# Designing a nanobody against biotin carboxyl carrier protein

The binder covers a patch of strands and loops on the bacterial biotin carboxyl carrier protein of acetyl-CoA carboxylase. This surface mixes lysines and glutamates with aromatic and aliphatic side chains. The binder is a nanobody (VHH) of 119 residues.

Target sequence: MAVKAQISGVFYRAAGPGEAVFVEVGTLVRKGQTLALLESMKLFSKIKASADGEVAEICVQNEDAVSGGQVLFRLKRL

Starting binder sequence: QVQLAETGGGLVQPGGARTLSCAASESVSRFISMGWYRQAPGKPRELVAEIDSNGSTTYGDSLKGRFTISRDNAANTVNLQMNNLAPEDTALYYCNAAIVRRRRLYEYWGQGTQVTVSS

Computed backbone of the complex, before any changes:
């Protein structure tokens, strides 16, 4: 199951600089749980888990520029 | 410091309805998200509903369309309309809000309001 960027922007793995990442590969997540932040035009939004599951893949790196529709995470249902 | 205050809890009969309200000490338009979580005794805290700054909503899977979240900018509240309540909805309901300042996410929680559905 893919979690995609809704719009183009900058991808962040943590709540702020120097903070622990929201998730790693293998993290169990619940629907709605924050996986990352997306910054577009100085406005932030959450990237949320689309279902309960396990993070199988993190497809981009912290501070990467991403395009709308780009796959950011893959979740594995348990 | 952001403060969140929940109101609207209490005892309700099965099949009943109830609206929870969360008042914030800052304008609700400043948060990137606000929402409701719940925790029943012996269970983990779970998402009930969340509304983002653009109006997008996310609901927990167990609610079967019975709950609706809305933001009221004039009243400066985020409200949870709960319909057709059942004993399994008995829980402590928490308001949650997130704001980004200087590229750092801050998260705040209310004290919670108890909703009890009698069997």
């Amino acid at each position: 199951m893919a979690v995609k960027a809704q719009i183009s922007g900058v991808f962040y793995r943590a709540a702020g600089p120097g903070e622990a990442v929201f998730v790693e590969v293998g993290t169990l997540v619940r629907k709605g749980q924050t996986l990352a932040l997306l910054e577009s035009m100085k406005l932030f939004s959450k990237i949320k888990a689309s279902a309960d599951g396990e993070v199988a893949e993190i497809c981009v790196q912290n501070e990467d520029a991403v395009s709308g529709g780009q796959v950011l995470f893959r979740l594995k249902r348990l | 410091q952001v403060q969140l205050a929940e109101t609207g809890g209490g005892l309700v009969q099965p099949g009943g309805a109830r609206t929870l309200s969360c008042a914030a000490s800052e304008s609700v338009s400043r948060f990137i998200s606000m929402g409701w979580y719940r925790q029943a005794p012996g269970k983990p805290r779970e998402l009930v509903a969340e509304i983002d700054s653009n109006g997008s909503t996310t609901y927990g899977d167990s609610l079967k369309g019975r709950f609706t979240i809305s933001r009221d900018n004039a009243a400066n509240t985020v409200n949870l309309q709960m319909n057709n309540l059942a004993p399994e909805d008995t829980a402590l309901y928490y308001c949650n809000a997130a704001i980004v300042r200087r590229r750092r996410l801050y998260e705040y929680w209310g004290q919670g309001t108890q909703v009890t559905v009698s069997s």

Every structure here is predicted, and every binding outcome is computed from those structures rather than measured. Numbering runs sequentially along each chain, without an antibody scheme. Each round makes its swaps in the best design so far, initially the starting binder. Residues belong to the binder unless marked as the target's.

## Round 1

The variant with p.Asp52Asn and p.Val100Leu is predicted to lose much of its affinity. Asp52 in CDR2 forms a salt bridge with target Lys48, and Val100 in CDR3 rests against target Phe44. The variant cannot be placed reliably on the target. Lost charge or added bulk could be responsible, and both swaps are dropped.

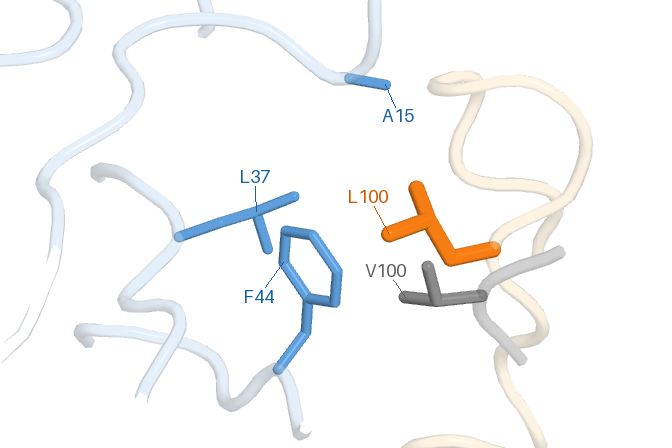
The p.Val100Leu swap near target Ala15, Leu37 and Phe44, with the old side chain gray, the new one orange and target residues blue. Only one of the repeated predictions is pictured each time, with dashes for its possible hydrogen bonds; the text goes by what most predictions agree on, which may be fewer bonds.

## Round 2

If p.Thr58Ile and p.Arg104Ile were made, binding would probably be compromised. In CDR2, position 58 trades a hydrogen bond to target Lys48 for contact with target Lys31. In CDR3, position 104 gives up its salt bridge with target Glu19 and only grazes target Ala15, Gly16 and Pro17. Either lost polar contact may matter, and neither swap stays.

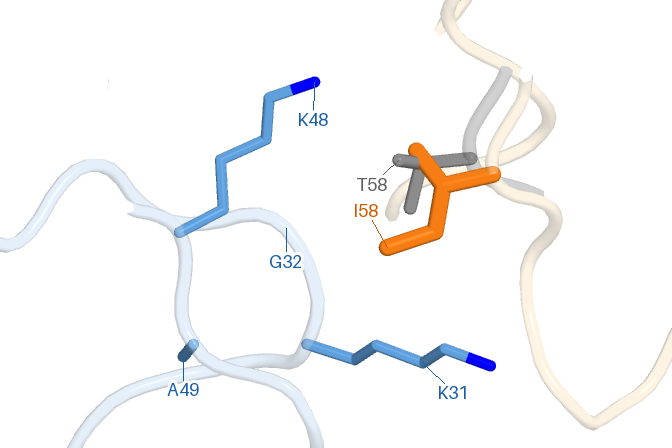
The p.Thr58Ile swap beside target Lys31 and Lys48.

## Round 3

In predicted binding, p.Ile32Arg with p.Leu105Phe is a large step backward. Ile32 in CDR1 lies against target Lys46. Leu105 in CDR3 nestles among target Ala15, Phe22 and Leu37, with a backbone hydrogen bond to that alanine. No dependable complex emerges, so the pair is discarded. Arginine beside a lysine could be repelled, but this round cannot separate the swaps.

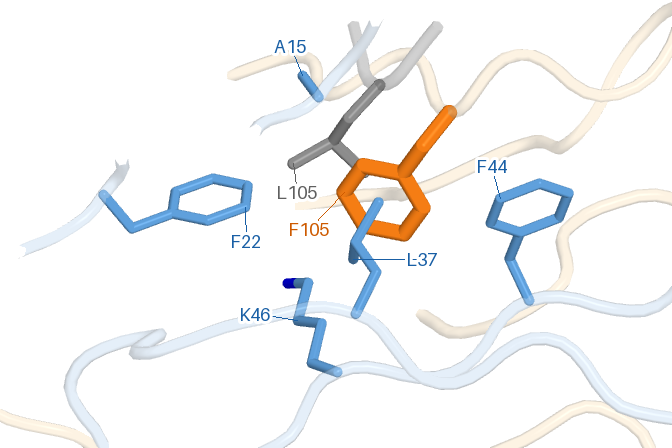
The p.Leu105Phe swap among target Ala15, Phe22, Leu37 and Lys46.

## Round 4

Together, p.Thr58Met and p.Tyr59Phe make predicted binding much stronger. Met58 replaces the hydrogen bond to target Lys48 with packing against both that residue and target Lys31, plausibly because flexible methionine suits their hydrocarbon stems. Phe59 keeps the backbone hydrogen bond to target Lys31. Elsewhere, Ile32 gains contact with target Ser45, and Arg104 with target Gly16. Both swaps carry forward.

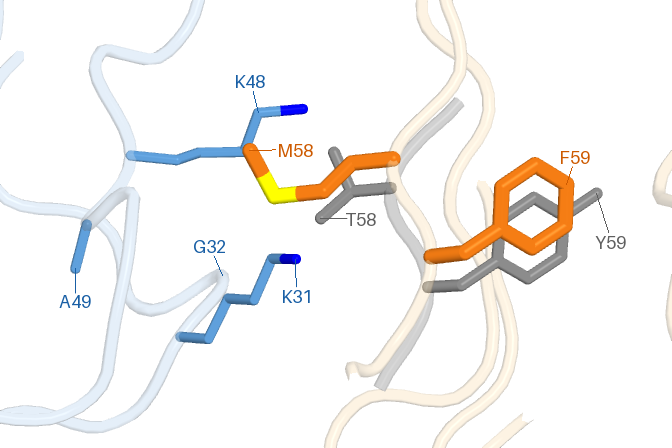
The p.Thr58Met and p.Tyr59Phe swaps, with target Lys31, Gly32, Lys48 and Ala49.

## Round 5

With p.Ile32Pro, the modelled binder appears to bind far less tightly. Ile32 lies along target Phe44, Ser45 and Lys46, whereas the proline variant has no trustworthy binding position. Proline may distort CDR1 as well as shorten the side chain's reach. Ile32 stays.

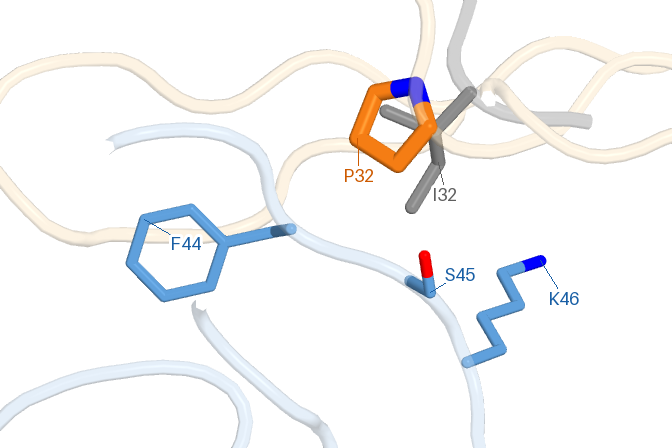
The p.Ile32Pro swap beside target Phe44, Ser45 and Lys46.

## Round 6

The predicted affinity with p.Glu107Arg trails far behind that of the best design so far. Glu107 in CDR3 pairs with target Lys46, and reversing its charge leaves the complex uncertain. Repulsion between arginine and lysine is a likely cause. The swap is dropped.

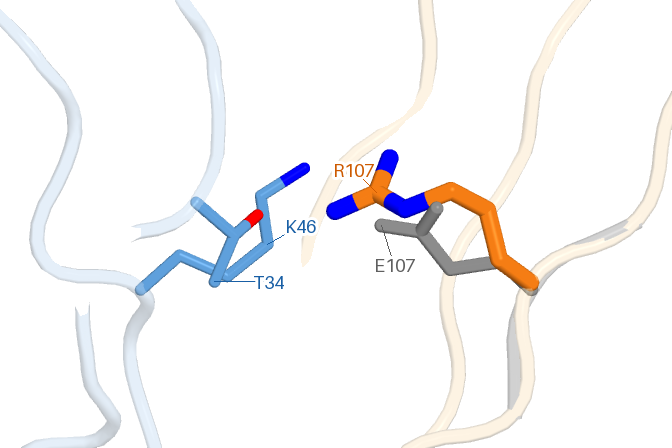
The p.Glu107Arg variant laid onto the earlier design's pose, with target Thr34 and Lys46.

## Round 7

The p.Asn54Asp variant is predicted to gain affinity. Neither residue at this CDR2 position touches the target consistently, so contacts do not explain the gain. Longer-range attraction to the target's lysines is one possibility. Asp54 joins the best design so far.

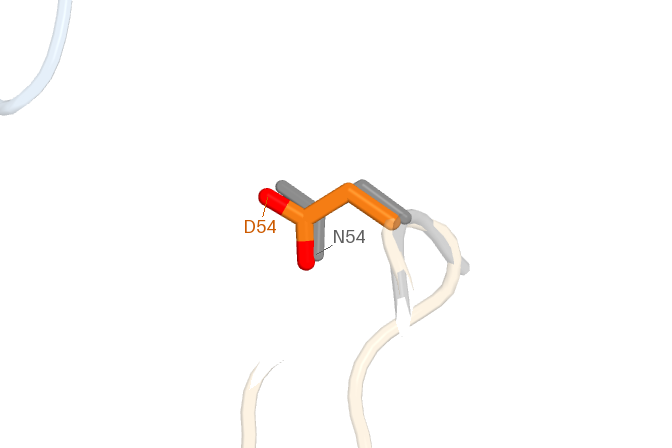
The p.Asn54Asp swap, with no target residue close enough to draw.

## Round 8

If p.Phe59Tyr and p.Ala98Leu were made, binding would probably be badly compromised. Phe59 bonds to target Lys31 through its backbone, and Ala98 in CDR3 just brushes target Lys46. The variant finds no convincing placement. Leucine may crowd a space that fits alanine, though it is not tested alone. Neither swap is kept.

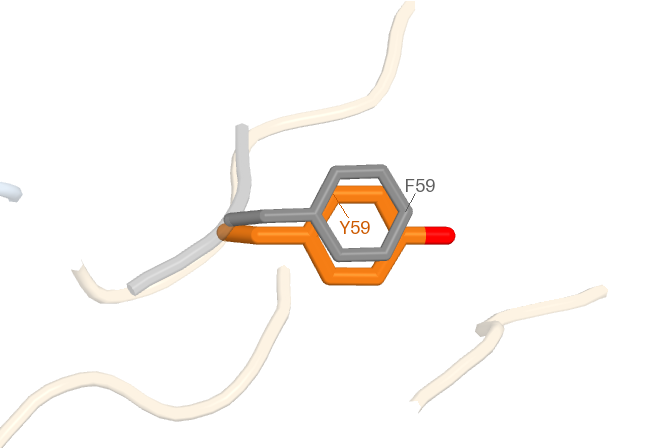
The p.Phe59Tyr swap, with no target residue near enough to show.

## Round 9

For predicted binding, p.Leu105Val is a major setback. Valine keeps the backbone hydrogen bond to target Ala15 and still touches target Leu37, but no longer packs against target Ala15 or Phe22. Ile32 also loses target Ser45, and Arg104 loses target Gly16. Valine seems too short for this hydrophobic patch and is rejected.

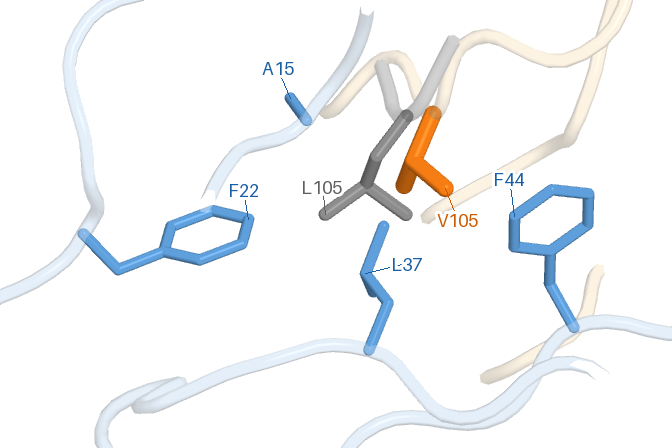
The p.Leu105Val swap among target Ala15, Phe22 and Leu37.

## Round 10

Combining p.Met58Gln and p.Phe59Tyr makes predicted binding much weaker. Gln58 still touches target Lys31 but loses target Lys48, while Tyr59 preserves the backbone hydrogen bond. A polar amide may cover the lysine stems less well than methionine does. Both swaps are set aside.

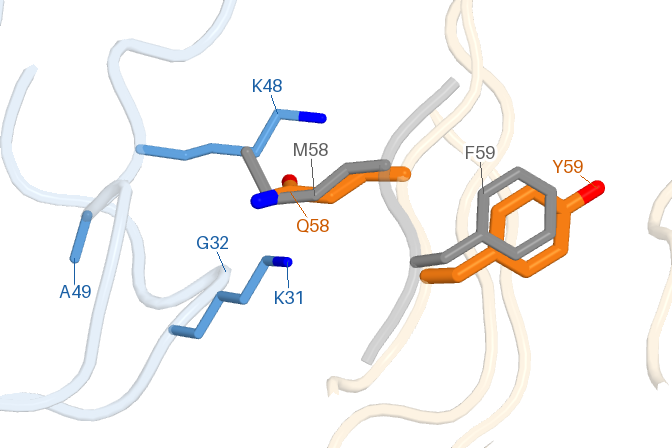
The p.Met58Gln and p.Phe59Tyr swaps, with target Lys31 and Lys48.

## Round 11

With p.Glu50Gln, the modelled binder appears to hold the target less tightly. Glu50 in CDR2 forms salt bridges with target Lys46 and Lys48. Gln50 only hydrogen-bonds to the latter, and Ile32 loses contact with the former. Since the side chains are similar in shape, the charge probably matters. Glu50 stays.

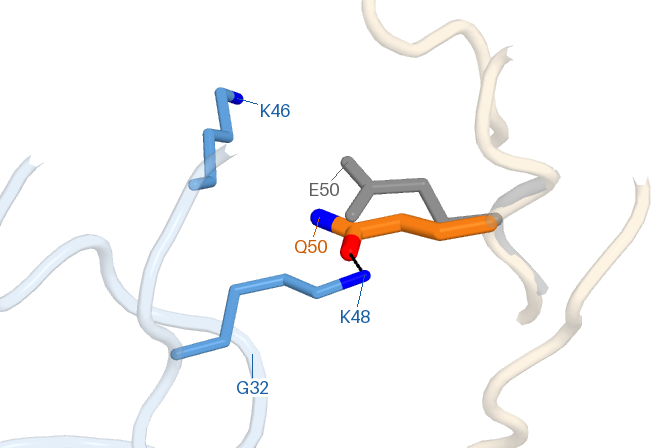
The p.Glu50Gln swap beside target Lys46 and Lys48.

## Round 12

The computed affinity with p.Val100Ala falls well short of that of the best design so far. Alanine still meets target Phe44, but Ile32 loses target Ser45. The smaller side chain probably covers less of the aromatic ring, so Val100 is retained.

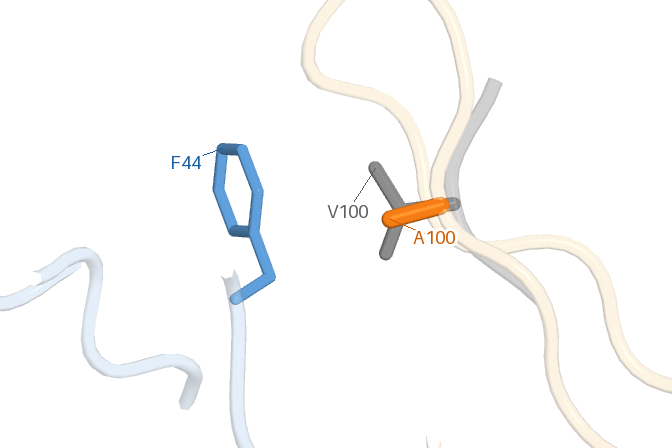
The p.Val100Ala swap next to target Phe44.

## Round 13

The p.Phe59Tyr variant is predicted to keep about the same affinity. Either ring allows the backbone hydrogen bond to target Lys31, and Phe59 stays. This neutral result points to Leu98 and Gln58 as the liabilities in rounds 8 and 10. It also suggests that Met58 supplies the gain in round 4.

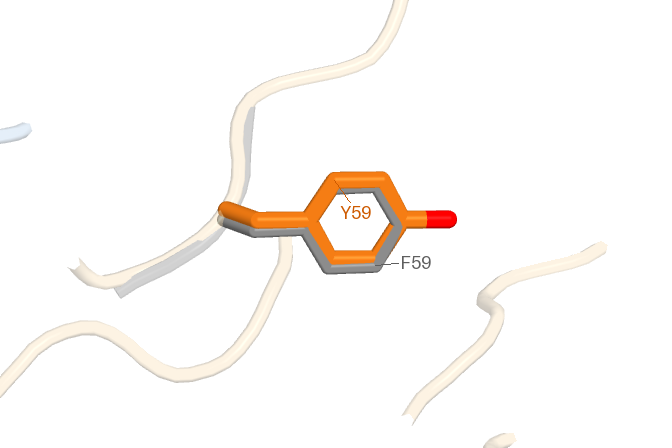
The p.Phe59Tyr swap, with no target residue within drawing range.

## Round 14

If p.Leu105Glu were made, binding would probably suffer severely. Leucine's contacts with target Ala15, Phe22 and Leu37 give way to a complex that cannot be modelled reliably. Burying a charge against this nonpolar patch is likely costly, and the swap is discarded.

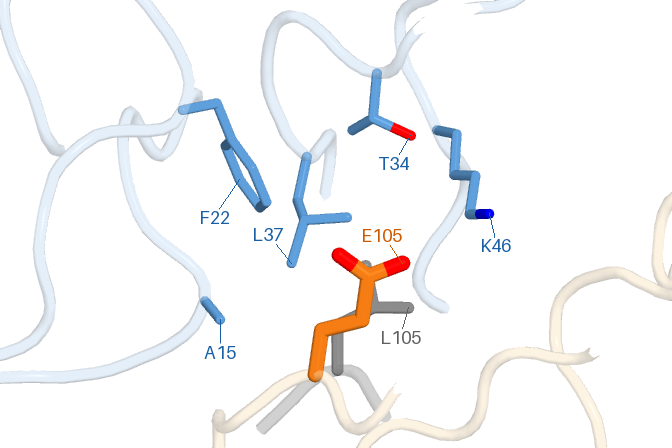
The p.Leu105Glu swap among target Ala15, Phe22, Leu37 and Lys46.

## Round 15

In predicted binding, p.Met58Ile with p.Val100Pro is a long step back. Met58 spans target Lys31 and Lys48, and Val100 meets target Phe44, but the variant has no credible docked position. Branched isoleucine may lack reach, or proline may bend CDR3. Neither carries forward.

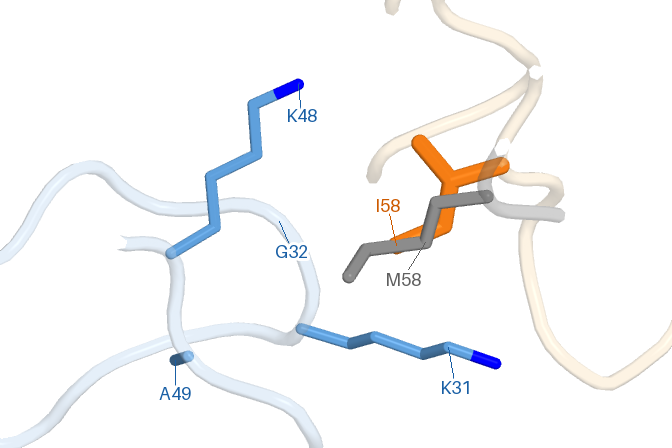
The p.Met58Ile swap near target Lys31 and Lys48.

## Round 16

Pairing p.Val100Leu with p.Leu105Phe makes predicted binding much weaker. Leu100 still meets target Phe44, and Phe105 keeps leucine's contacts while reaching target Lys46. Asp61 in the framework gains packing against target Lys31, and Arg104 loses target Gly16. These contacts hardly explain so large a loss. The pair is dropped.

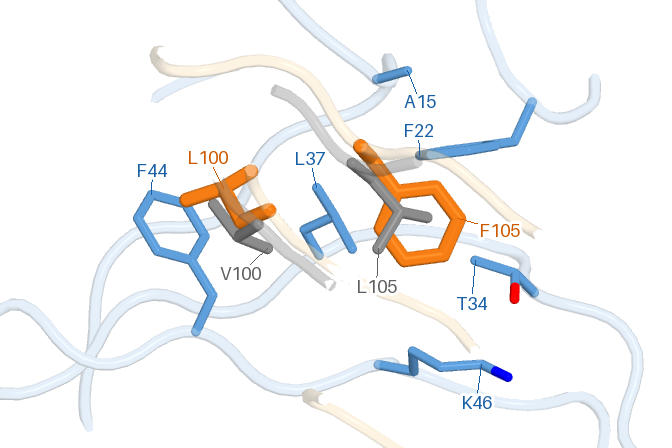
The p.Leu105Phe and p.Val100Leu swaps, with target Phe22, Leu37, Phe44 and Lys46.

## Round 17

With p.Leu105Phe alone, the modelled binder appears to bind more tightly. The ring preserves the backbone hydrogen bond to target Ala15, covers target Ala15, Phe22 and Leu37, and extends to target Lys46. Fuller coverage seems to outweigh the loss of Glu107's salt bridge and of Arg104's packing against target Gly16 and Glu19. Phe105 is kept. The result implicates Arg32 in round 3 and Leu100 in round 16, at least alongside this ring.

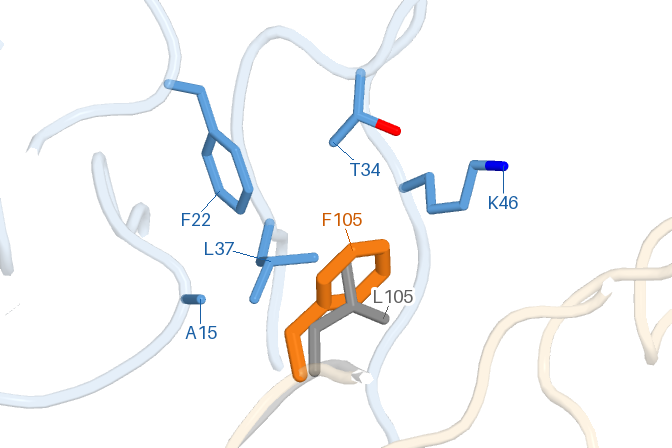
The p.Leu105Phe swap with target Ala15, Phe22, Leu37 and Lys46.

## Round 18

The predicted affinity with p.Arg103Val trails that of the best design so far. Arg103 in CDR3 hydrogen-bonds to target Tyr12 and forms a salt bridge with target Glu39. Valine can do neither and only skims target Ala15, Gly16, Pro17 and Phe44. Arg104 regains packing against target Glu19, apparently too little to compensate. Arg103 stays.

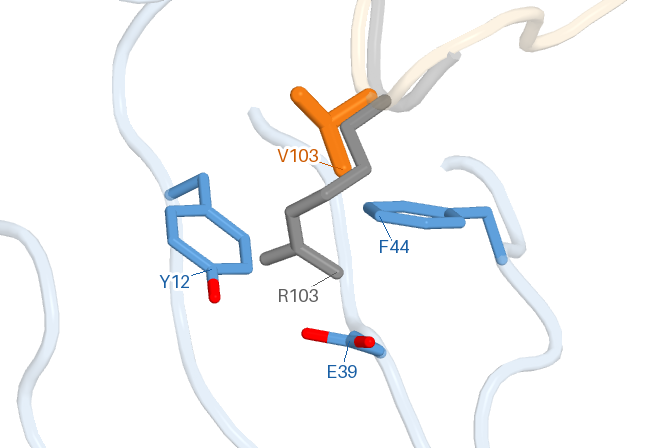
The p.Arg103Val swap near target Tyr12, Glu39 and Phe44.

## The resulting design

The overall best comes from round 17 and carries p.Asn54Asp, p.Thr58Met, p.Tyr59Phe and p.Leu105Phe. Its interface is modelled with confidence, and its predicted binding is far stronger than the starting binder's.

Final binder sequence: QVQLAETGGGLVQPGGARTLSCAASESVSRFISMGWYRQAPGKPRELVAEIDSDGSTMFGDSLKGRFTISRDNAANTVNLQMNNLAPEDTALYYCNAAIVRRRRFYEYWGQGTQVTVSS

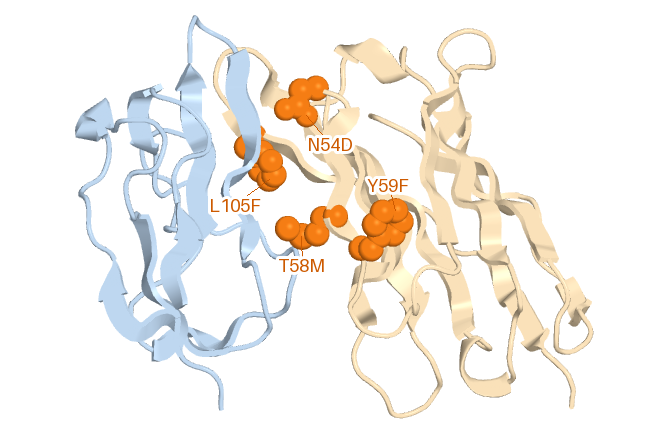
The whole final complex, with the target pale blue, the binder pale orange and side chains that differ from the start as orange spheres.

## What this target wants from a binder

Around target Lys31, Lys46 and Lys48, the predictions favor acidic groups for the charged tips and nonpolar side chains for the stems. Glu50, Asp52 and Asp61 supply salt bridges, though only Glu50 is tested alone, while Ile32 and Met58 supply packing. Aspartate is also preferred at 54, without steady contact. Position 59 binds through its backbone and accepts phenylalanine or tyrosine.

In CDR3, the predictions favor a large hydrophobic residue at 105, with phenylalanine ahead of leucine, against target Ala15, Phe22 and Leu37. Valine is the best size tried at 100, facing target Phe44. Arg103 suits target Tyr12 and Glu39, and Arg104 pairs with target Glu19, though its value is not isolated.

The predictions argue against positive charge near target Lys46, proline at 32, glutamine at 50 or 58, alanine at 100, and a short or acidic side chain at 105. Extra bulk at 98 or 100 also looks unfavorable, on the evidence of combined swaps.